# Side-chain edits in a minibinder against a Filimonas universal stress protein

The target was a universal stress protein family protein from Filimonas, or possibly one domain of it.

Target sequence: MKNIVIPTDFTVHSLDIIVATVEKYKAEQLNILLMHGLTMPDSLSDLLLFGRNNDRYKLITKEFENACMIIKNRYASVITNISIRFMHGNTRHAFRNFLHANTIDLIVYPADYVLQKACNNSIDISGLLTYAKCDIDRVALQPQPGDVKQIRMADLLLAVS

Starting binder: SKKFFEDLREASEELKKQMKKNGINEDIIQYITSKFNEILEDEDDIDYEYVEEQYREHSDAVKDLIKKGGDEDIIKALTELVKILDKELNN

In silico complex, binder last:
């Protein structure tokens, strides 16, 4: 079992990284955590006063959730679970604590795709990667030259529609 | 000290319990409680600069929560954490 974190921008296209990751690690069992970082202009007291607000979960569309379900079912022999977690804070401590609290063994970061800004307080975690104590693997969403044709999310979604 | 880690672990779990009881989102609970997990991970090498930073941040939060009418059980749990940090800083 390998616990993998993958940053997400909540676009269906970005989920091609999961397909590429499964192809690379298909001898493993993968527990996948999709992570999105948020800078919130809230003090600790504001987080404790107003931390019931679920507006951040509006970033997770039905289409995105359905795509995650389809991937999990398609690759059930490799993927044990896909979950979504928000990381609050843009600090070294917030990032390292997030990785530790979720027992992350490996960070999979996109090599050929720039994560889109999902909302005004979305953060770019690329500057935080150097503080990780675990391995980082940069995985391309597009097939490498000479690779066997890789199934894409668009193909998976059409097959179940 | 061994007593510091035991007290901090217990107080952190109580704060977590009260945050859950109050319906605070799990990702926020994880963020808040993870601050103390970093201290608890290294029982042999306490980073006192980090402990002092946590003391100041959480002490200010207690004051703000009282002023803004925060939940009494959360304030109590957080105040206990602040006392534990304060005791260790003055040890």
């Amino acid at each position: 079992m390998k616990n993998i974190v993958i940053p997400t921008d909540f676009t269906v296209h970005s989920l091609d990284i999961i397909v590429a990751t499964v192809e690379k690690y298909k001898a493993e069992q993968l527990n996948i955590l999709l992570m999105h970082g948020l800078t919130m202009p809230d003090s600790l007291s504001d987080l404790l006063l107003f931390g019931r607000n679920n507006d951040r979960y509006k970033l997770i569309t039905k289409e995105f959730e359905n795509a995650c379900m389809i991937i999990k079912n398609r690759y059930a022999s490799v993927i044990t679970n896909i979950s979504i977690r928000f990381m609050h804070g843009n600090t070294r401590h917030a990032f390292r604590n997030f990785l530790h609290a979720n027992t992350i063994d490996l960070i999979v970061y996109p090599a050929d795709y720039v994560l889109q800004k999902a909302c005004n307080n979305s953060i770019d975690i690329s500057g935080l990667l150097t503080y990780a104590k675990c391995d980082i693997d940069r995985v391309a969403l597009q097939p490498q030259p000479g690779d066997v044709k890789q199934i894409r999310m668009a193909d998976l979604l059409l097959a179940v529609s | 000290s061994k007593k510091f880690f035991e007290d901090l672990r217990e107080a952190s779990e109580e704060l977590k319990k009260q945050m859950k009881k109050n319906g605070i989102n799990e990702d926020i609970i994880q963020y808040i409680t993870s601050k103390f997990n970093e201290i608890l991970e290294d029982e042999d090498d306490i980073d006192y600069e980090y402990v002092e930073e946590q003391y100041r941040e959480h002490s200010d939060a207690v004051k703000d929560l009282i002023k803004k009418g925060g939940d009494e059980d959360i304030i109590k749990a957080l105040t206990e954490l602040v006392k534990i940090l304060d005791k260790e800083l003055n040890n």

All structures and binding outcomes below were computed, and none was checked by experiment.

## Step 1: A61S

Binder A61, in helix 3, rested against target L44 and S45. With A61S, the design was less likely to bind, by the model, and the starting binder remained the running best. No reliable pose emerged. A hydroxyl may have been poorly accommodated beside the nonpolar leucine.

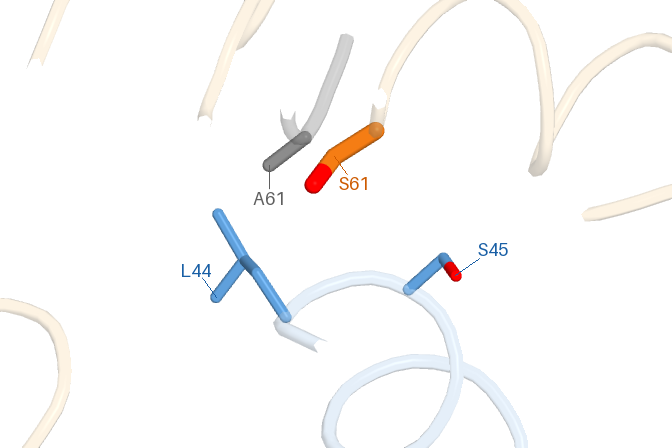
A61S beside target L44 and S45, with the old side chain gray, the new one orange and target residues blue. In every panel, a dashed line is a polar contact in that particular model; only those that persist from model to model count as bonds in the text.

## Step 2: G70I

G70I replaced a binder loop glycine that grazed target L49. The model rated this design more likely to bind, making it the running best. I70 formed no lasting target contact, though binder I24 gained packing on target R52, and binder I28 on target F50. The benefit was probably indirect, perhaps through a stiffer loop.

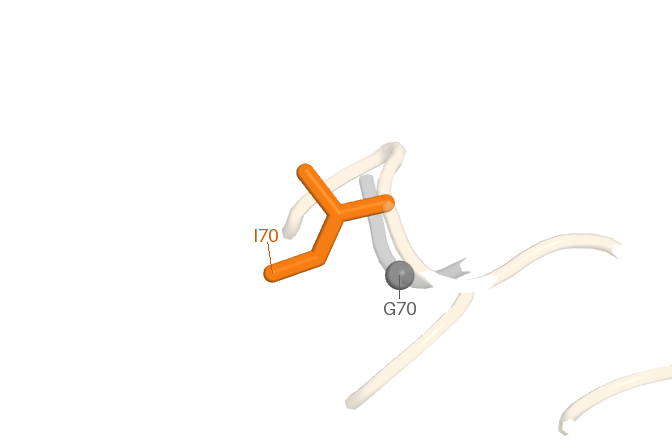
G70I, with the old binder overlaid on the new pose and no target residue near enough to draw.

## Step 3: N25D/D27L/D64S/L65I

Binder N25 hydrogen-bonded to target G51, N53 and N54, while binder D27 paired with target R56 and bonded to Y57 and H88. In binder helix 3, D64 brushed target S45, and L65 lay against target S45 and L48. Predicted binding became far less likely, and the edits were dropped. No dependable pose remained. Losing D27's polar bonds may have contributed, but no edit was isolated.

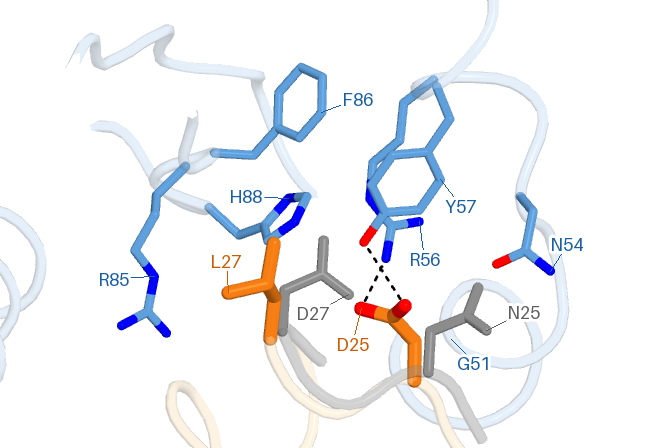
N25D and D27L among target residues including G51, N54, R56, Y57 and H88.

## Step 4: I28L

Binder I28, in helix 2, nestled among target L47, F50, G51 and H88. I28L left the design far less likely to bind, by the model, and was discarded. The binder could not be placed with confidence. Since leucine matches isoleucine in size but branches differently, this site probably selected for shape.

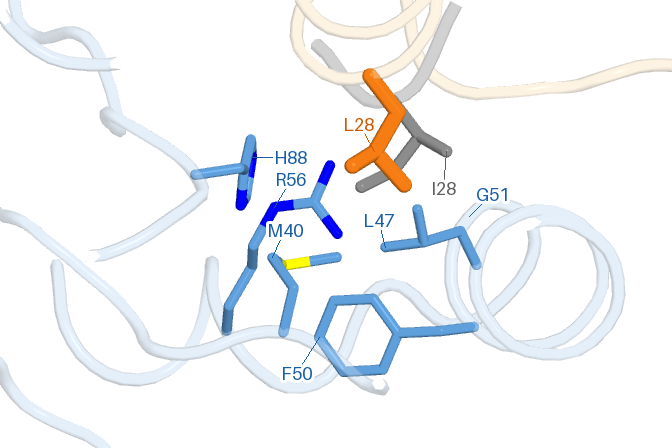
I28L amid target M40, L47, F50, G51, R56 and H88.

## Step 5: D27T/S34H/E38I

Along binder helix 2, D27 held its salt bridge to target R56, S34 skimmed target N97, and E38 leaned on target H93. The predicted chance of binding was about unchanged, so the running best stood. The pose shifted: T27 packed against target H88, while H34 and I38 found no steady partners. A new salt bridge from binder K35 to target D42 may have offset the losses.

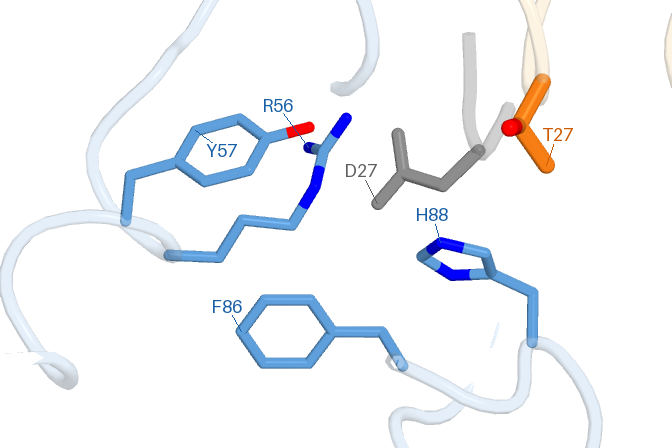
D27T near target R56, Y57, F86 and H88.

## Step 6: I24F

Binder loop residue I24 lay across target L48, G51 and R52. With I24F, the design was about as likely to bind as the running best, by the model, and the edit was not kept. Phenylalanine covered the same residues, suggesting room for a ring but no clear benefit in this setting.

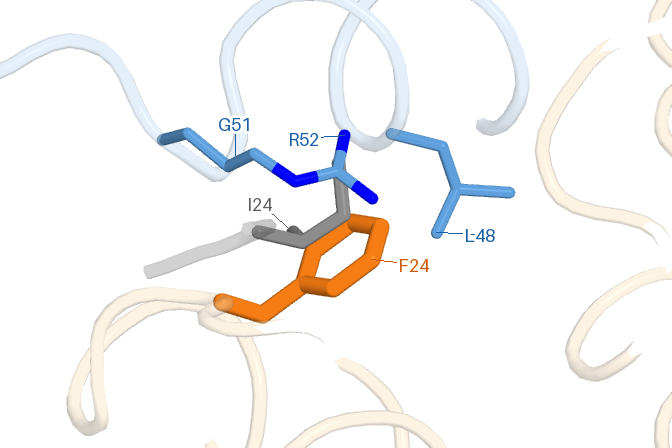
I24F against target L48, G51 and R52.

## Step 7: I24F/D27R/E38V/E41D

Binder I24 covered the target's L48 patch, and binder D27 paired with target R56. Binder E38 touched target H93, and binder E41 just reached target H100. The model judged this combination far less likely to bind, and it was set aside. It gave no trustworthy pose. I24F alone had been tolerated, so suspicion fell on the others, particularly D27R, which could have repelled target R56.

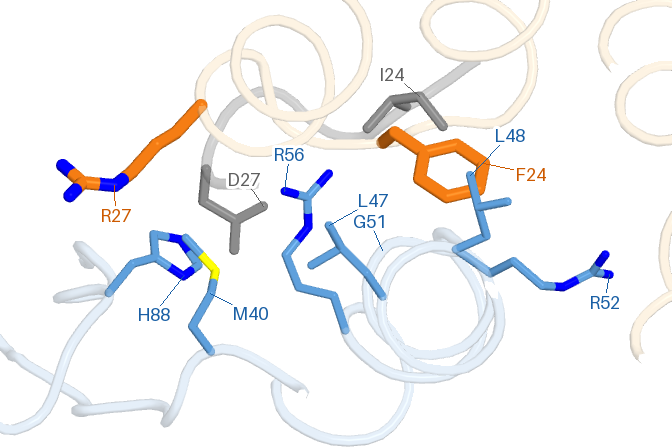
I24F and D27R with target residues including L48, G51, R52, R56 and H88.

## Step 8: S34G/E41Y/I66K

In binder helix 2, S34 and E41 made only glancing contact with target N97 and H100, respectively. Binder I66, in helix 3, had no steady target partner. The edited design was more likely to bind, by the model, and became the running best. G34's backbone hydrogen-bonded to target N97, Y41 packed on target H100, and K66 stayed out of contact. Closer backbone approach and aromatic packing could both have helped.

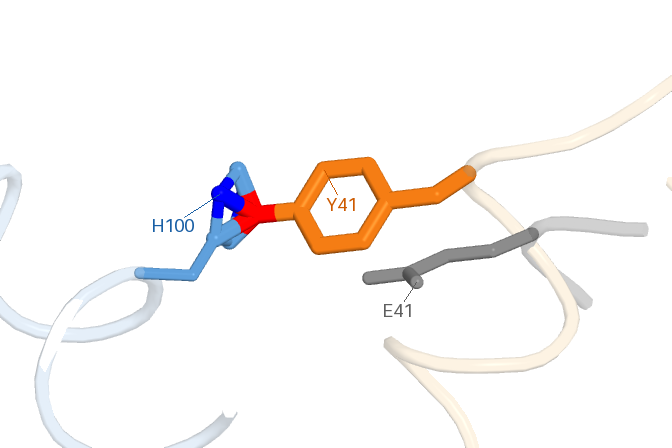
E41Y beside target H100.

## Step 9: I24F/N25D/L40V/I46P

Binder I24 sat on target L48, G51 and R52, and binder N25 bonded to target G51, N53 and N54. Binder L40 and I46 lacked steady target contacts. Binding was predicted to be more likely, and all four edits were carried forward.

F24 kept the same partners, while D25 traded asparagine's bonds for a salt bridge to target R56 and a hydrogen bond to target Y57. V40 and P46 stayed clear of the target. The charge pairing was a plausible contributor, though untested alone. Unlike in step 3, binder D27 was still present.

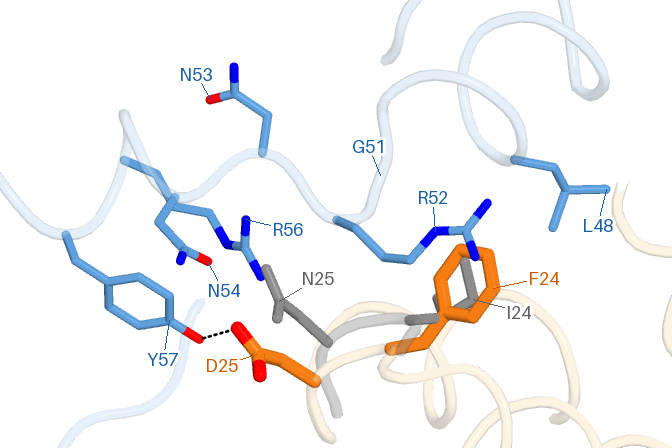
N25D and I24F near target residues including L48, G51, R52, R56 and Y57.

## Step 10: E57W

Binder E57, in helix 3, lay against target L44. E57W made the design more likely to bind, by the model, and joined the running best. Tryptophan covered target S43 as well as L44, and binder L65 now also reached that leucine. A broad ring probably suited this nonpolar surface better than a carboxylate.

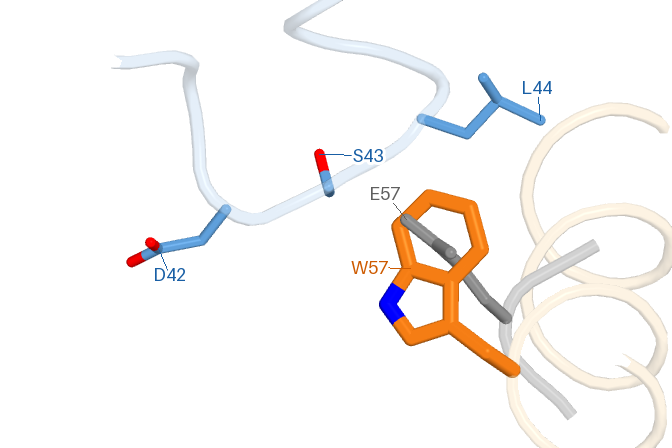
E57W beside target D42, S43 and L44.

## Step 11: D42F

Binder D42, in helix 2, formed a salt bridge with target R96. After D42F, predicted binding was far less likely, so aspartate stayed. No convincing pose was found. The edit removed the arginine's charge partner and added bulk, either of which could have hurt.

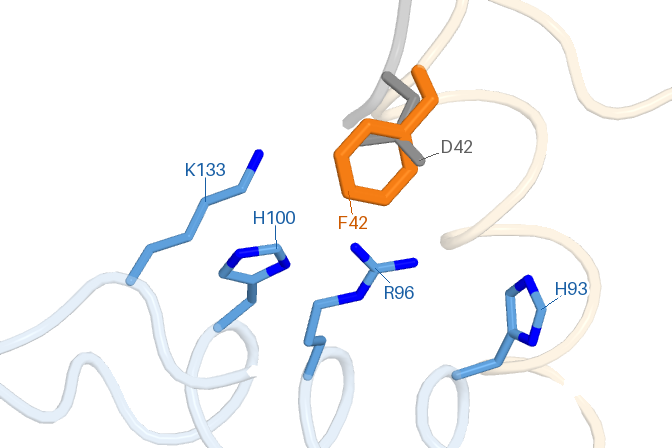
D42F near target H93, R96, H100 and K133.

## Step 12: D25S/G34T/Y50R/W57V

Binder D25 engaged target R56 and Y57, and binder G34 lightly touched target N97. Binder Y50 packed on target H93, and binder W57 on target S43 and L44. By the model, the variant was far less likely to bind, and it was abandoned. S25 offered only hydrogen bonds, T34 and R50 had no lasting contacts, and V57 reached only L44. Several losses probably added up.

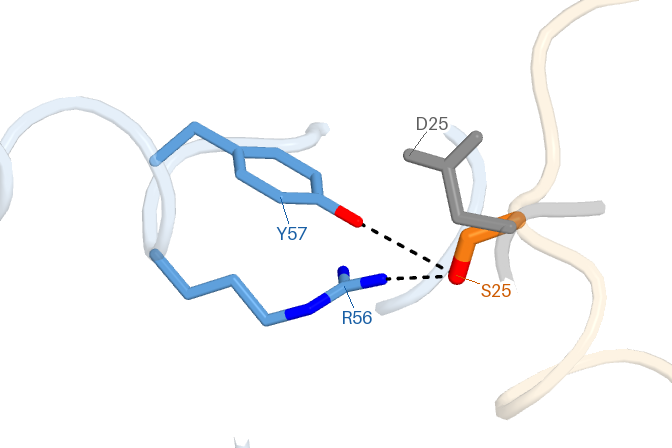
D25S beside target R56 and Y57.

## Step 13: G34Y

Binder G34 sat at the edge of contact with target N97. G34Y produced a design that the model found far less likely to bind, and glycine was retained. No reliable pose survived, possibly because the ring crowded the facing target helix.

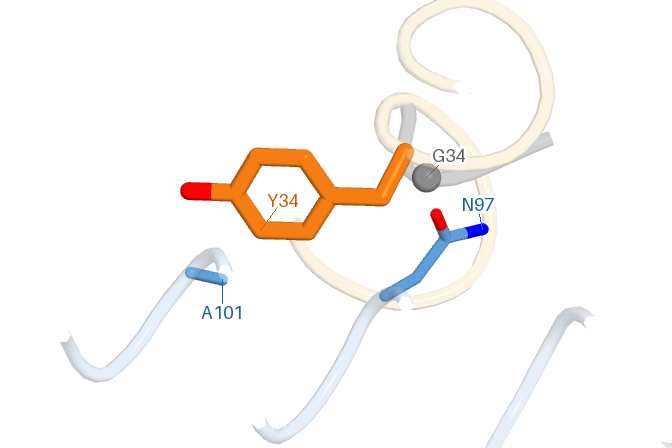
G34Y near target N97 and A101.

## Step 14: G34N

G34N put a smaller, polar side chain at the same binder position facing target N97. This design too was far less likely to bind, by the model, and was not kept. N34 made no steady contact, and binder Q30 lost its hold on target N97 and A101. The running best may have depended on close approach here. Histidine had been tolerated in step 5, but with other edits and a shifted pose.

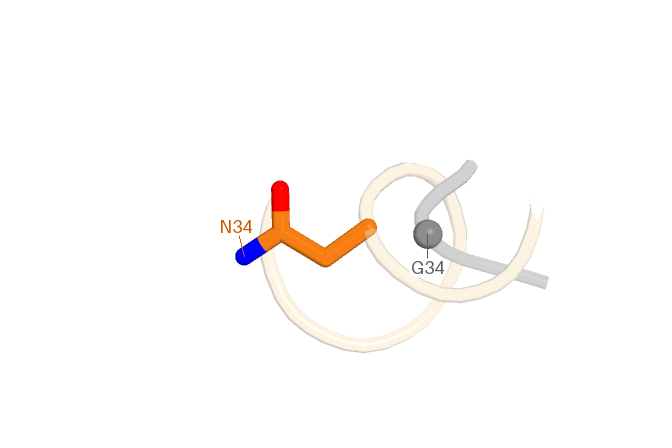
G34N, with the old binder overlaid on the new pose and no target residue close enough to show.

## Step 15: F24I

Binder F24 covered target L48, G51 and R52, and F24I restored the original residue. The model now rated binding less likely, so phenylalanine stayed. Isoleucine kept the same partners, but binder D27 lost packing on target F86, and binder I28 on target R56. Given the neutral result in step 6, the ring's value apparently depended on later edits, perhaps neighboring D25.

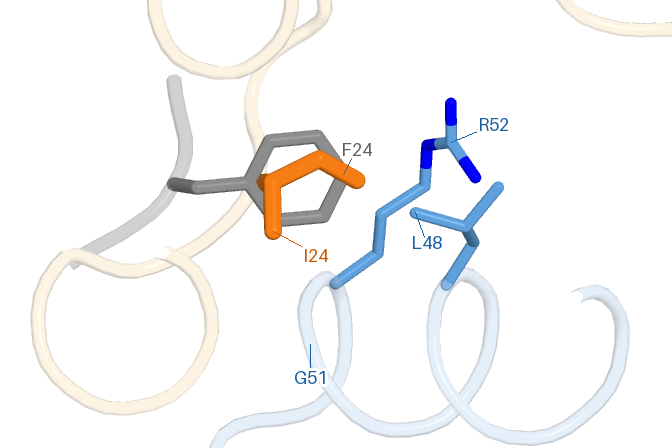
F24I against target L48, G51 and R52.

## Step 16: F24T

F24T replaced the binder ring lying on target L48, G51 and R52. The design was far less likely to bind, by the model, and the running best held. Threonine only grazed target L48 and G51, and was probably too small and polar to cover the patch.

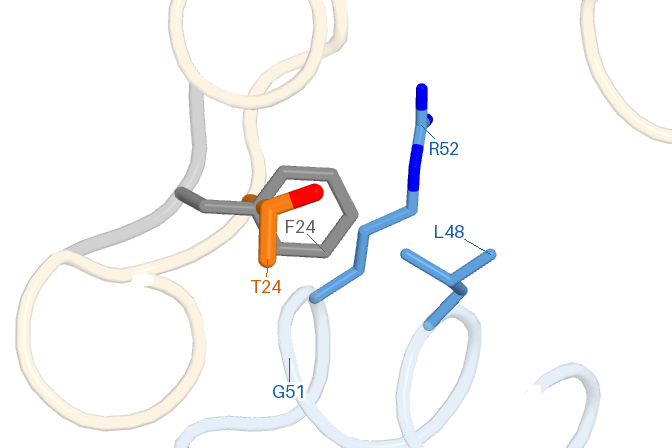
F24T near target L48, G51 and R52.

## What the target favors

The best design came from step 10 and carried I24F/N25D/S34G/L40V/E41Y/I46P/E57W/I66K/G70I. By the model, it was far more likely to bind than the starting binder, and its interface was confidently predicted.

Final binder: SKKFFEDLREASEELKKQMKKNGFDEDIIQYITGKFNEIVYDEDDPDYEYVEEQYRWHSDAVKDLKKKGIDEDIIKALTELVKILDKELNN

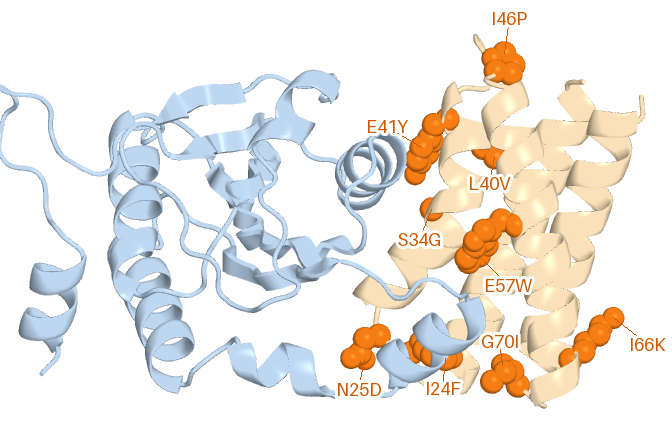
The final complex, with the target pale blue, the binder pale orange and side chains differing from the start as orange spheres.

The predictions favored nonpolar cover over the target stretch from L44 to G51. In the binder, that meant aromatic rings at 24 and 57, isoleucine at 28 and alanine at 61, supported by Y31, I32 and L65.

They also favored acids facing target arginines. Binder D25 and D27 paired with target R56, binder D42 with target R96, binder D47 with target R92, and binder D71 with target R52. Only D42 was tested alone. Along the target helix bearing H93, N97 and H100, the best design used binder glycine at 34 and tyrosines at 41 and 50, with hydrogen bonds from Q30 and E38.

The binder changes to avoid, by these predictions, were leucine at 28, serine at 61, phenylalanine at 42 and, in the final setting, a smaller residue at 24 or tyrosine or asparagine at 34.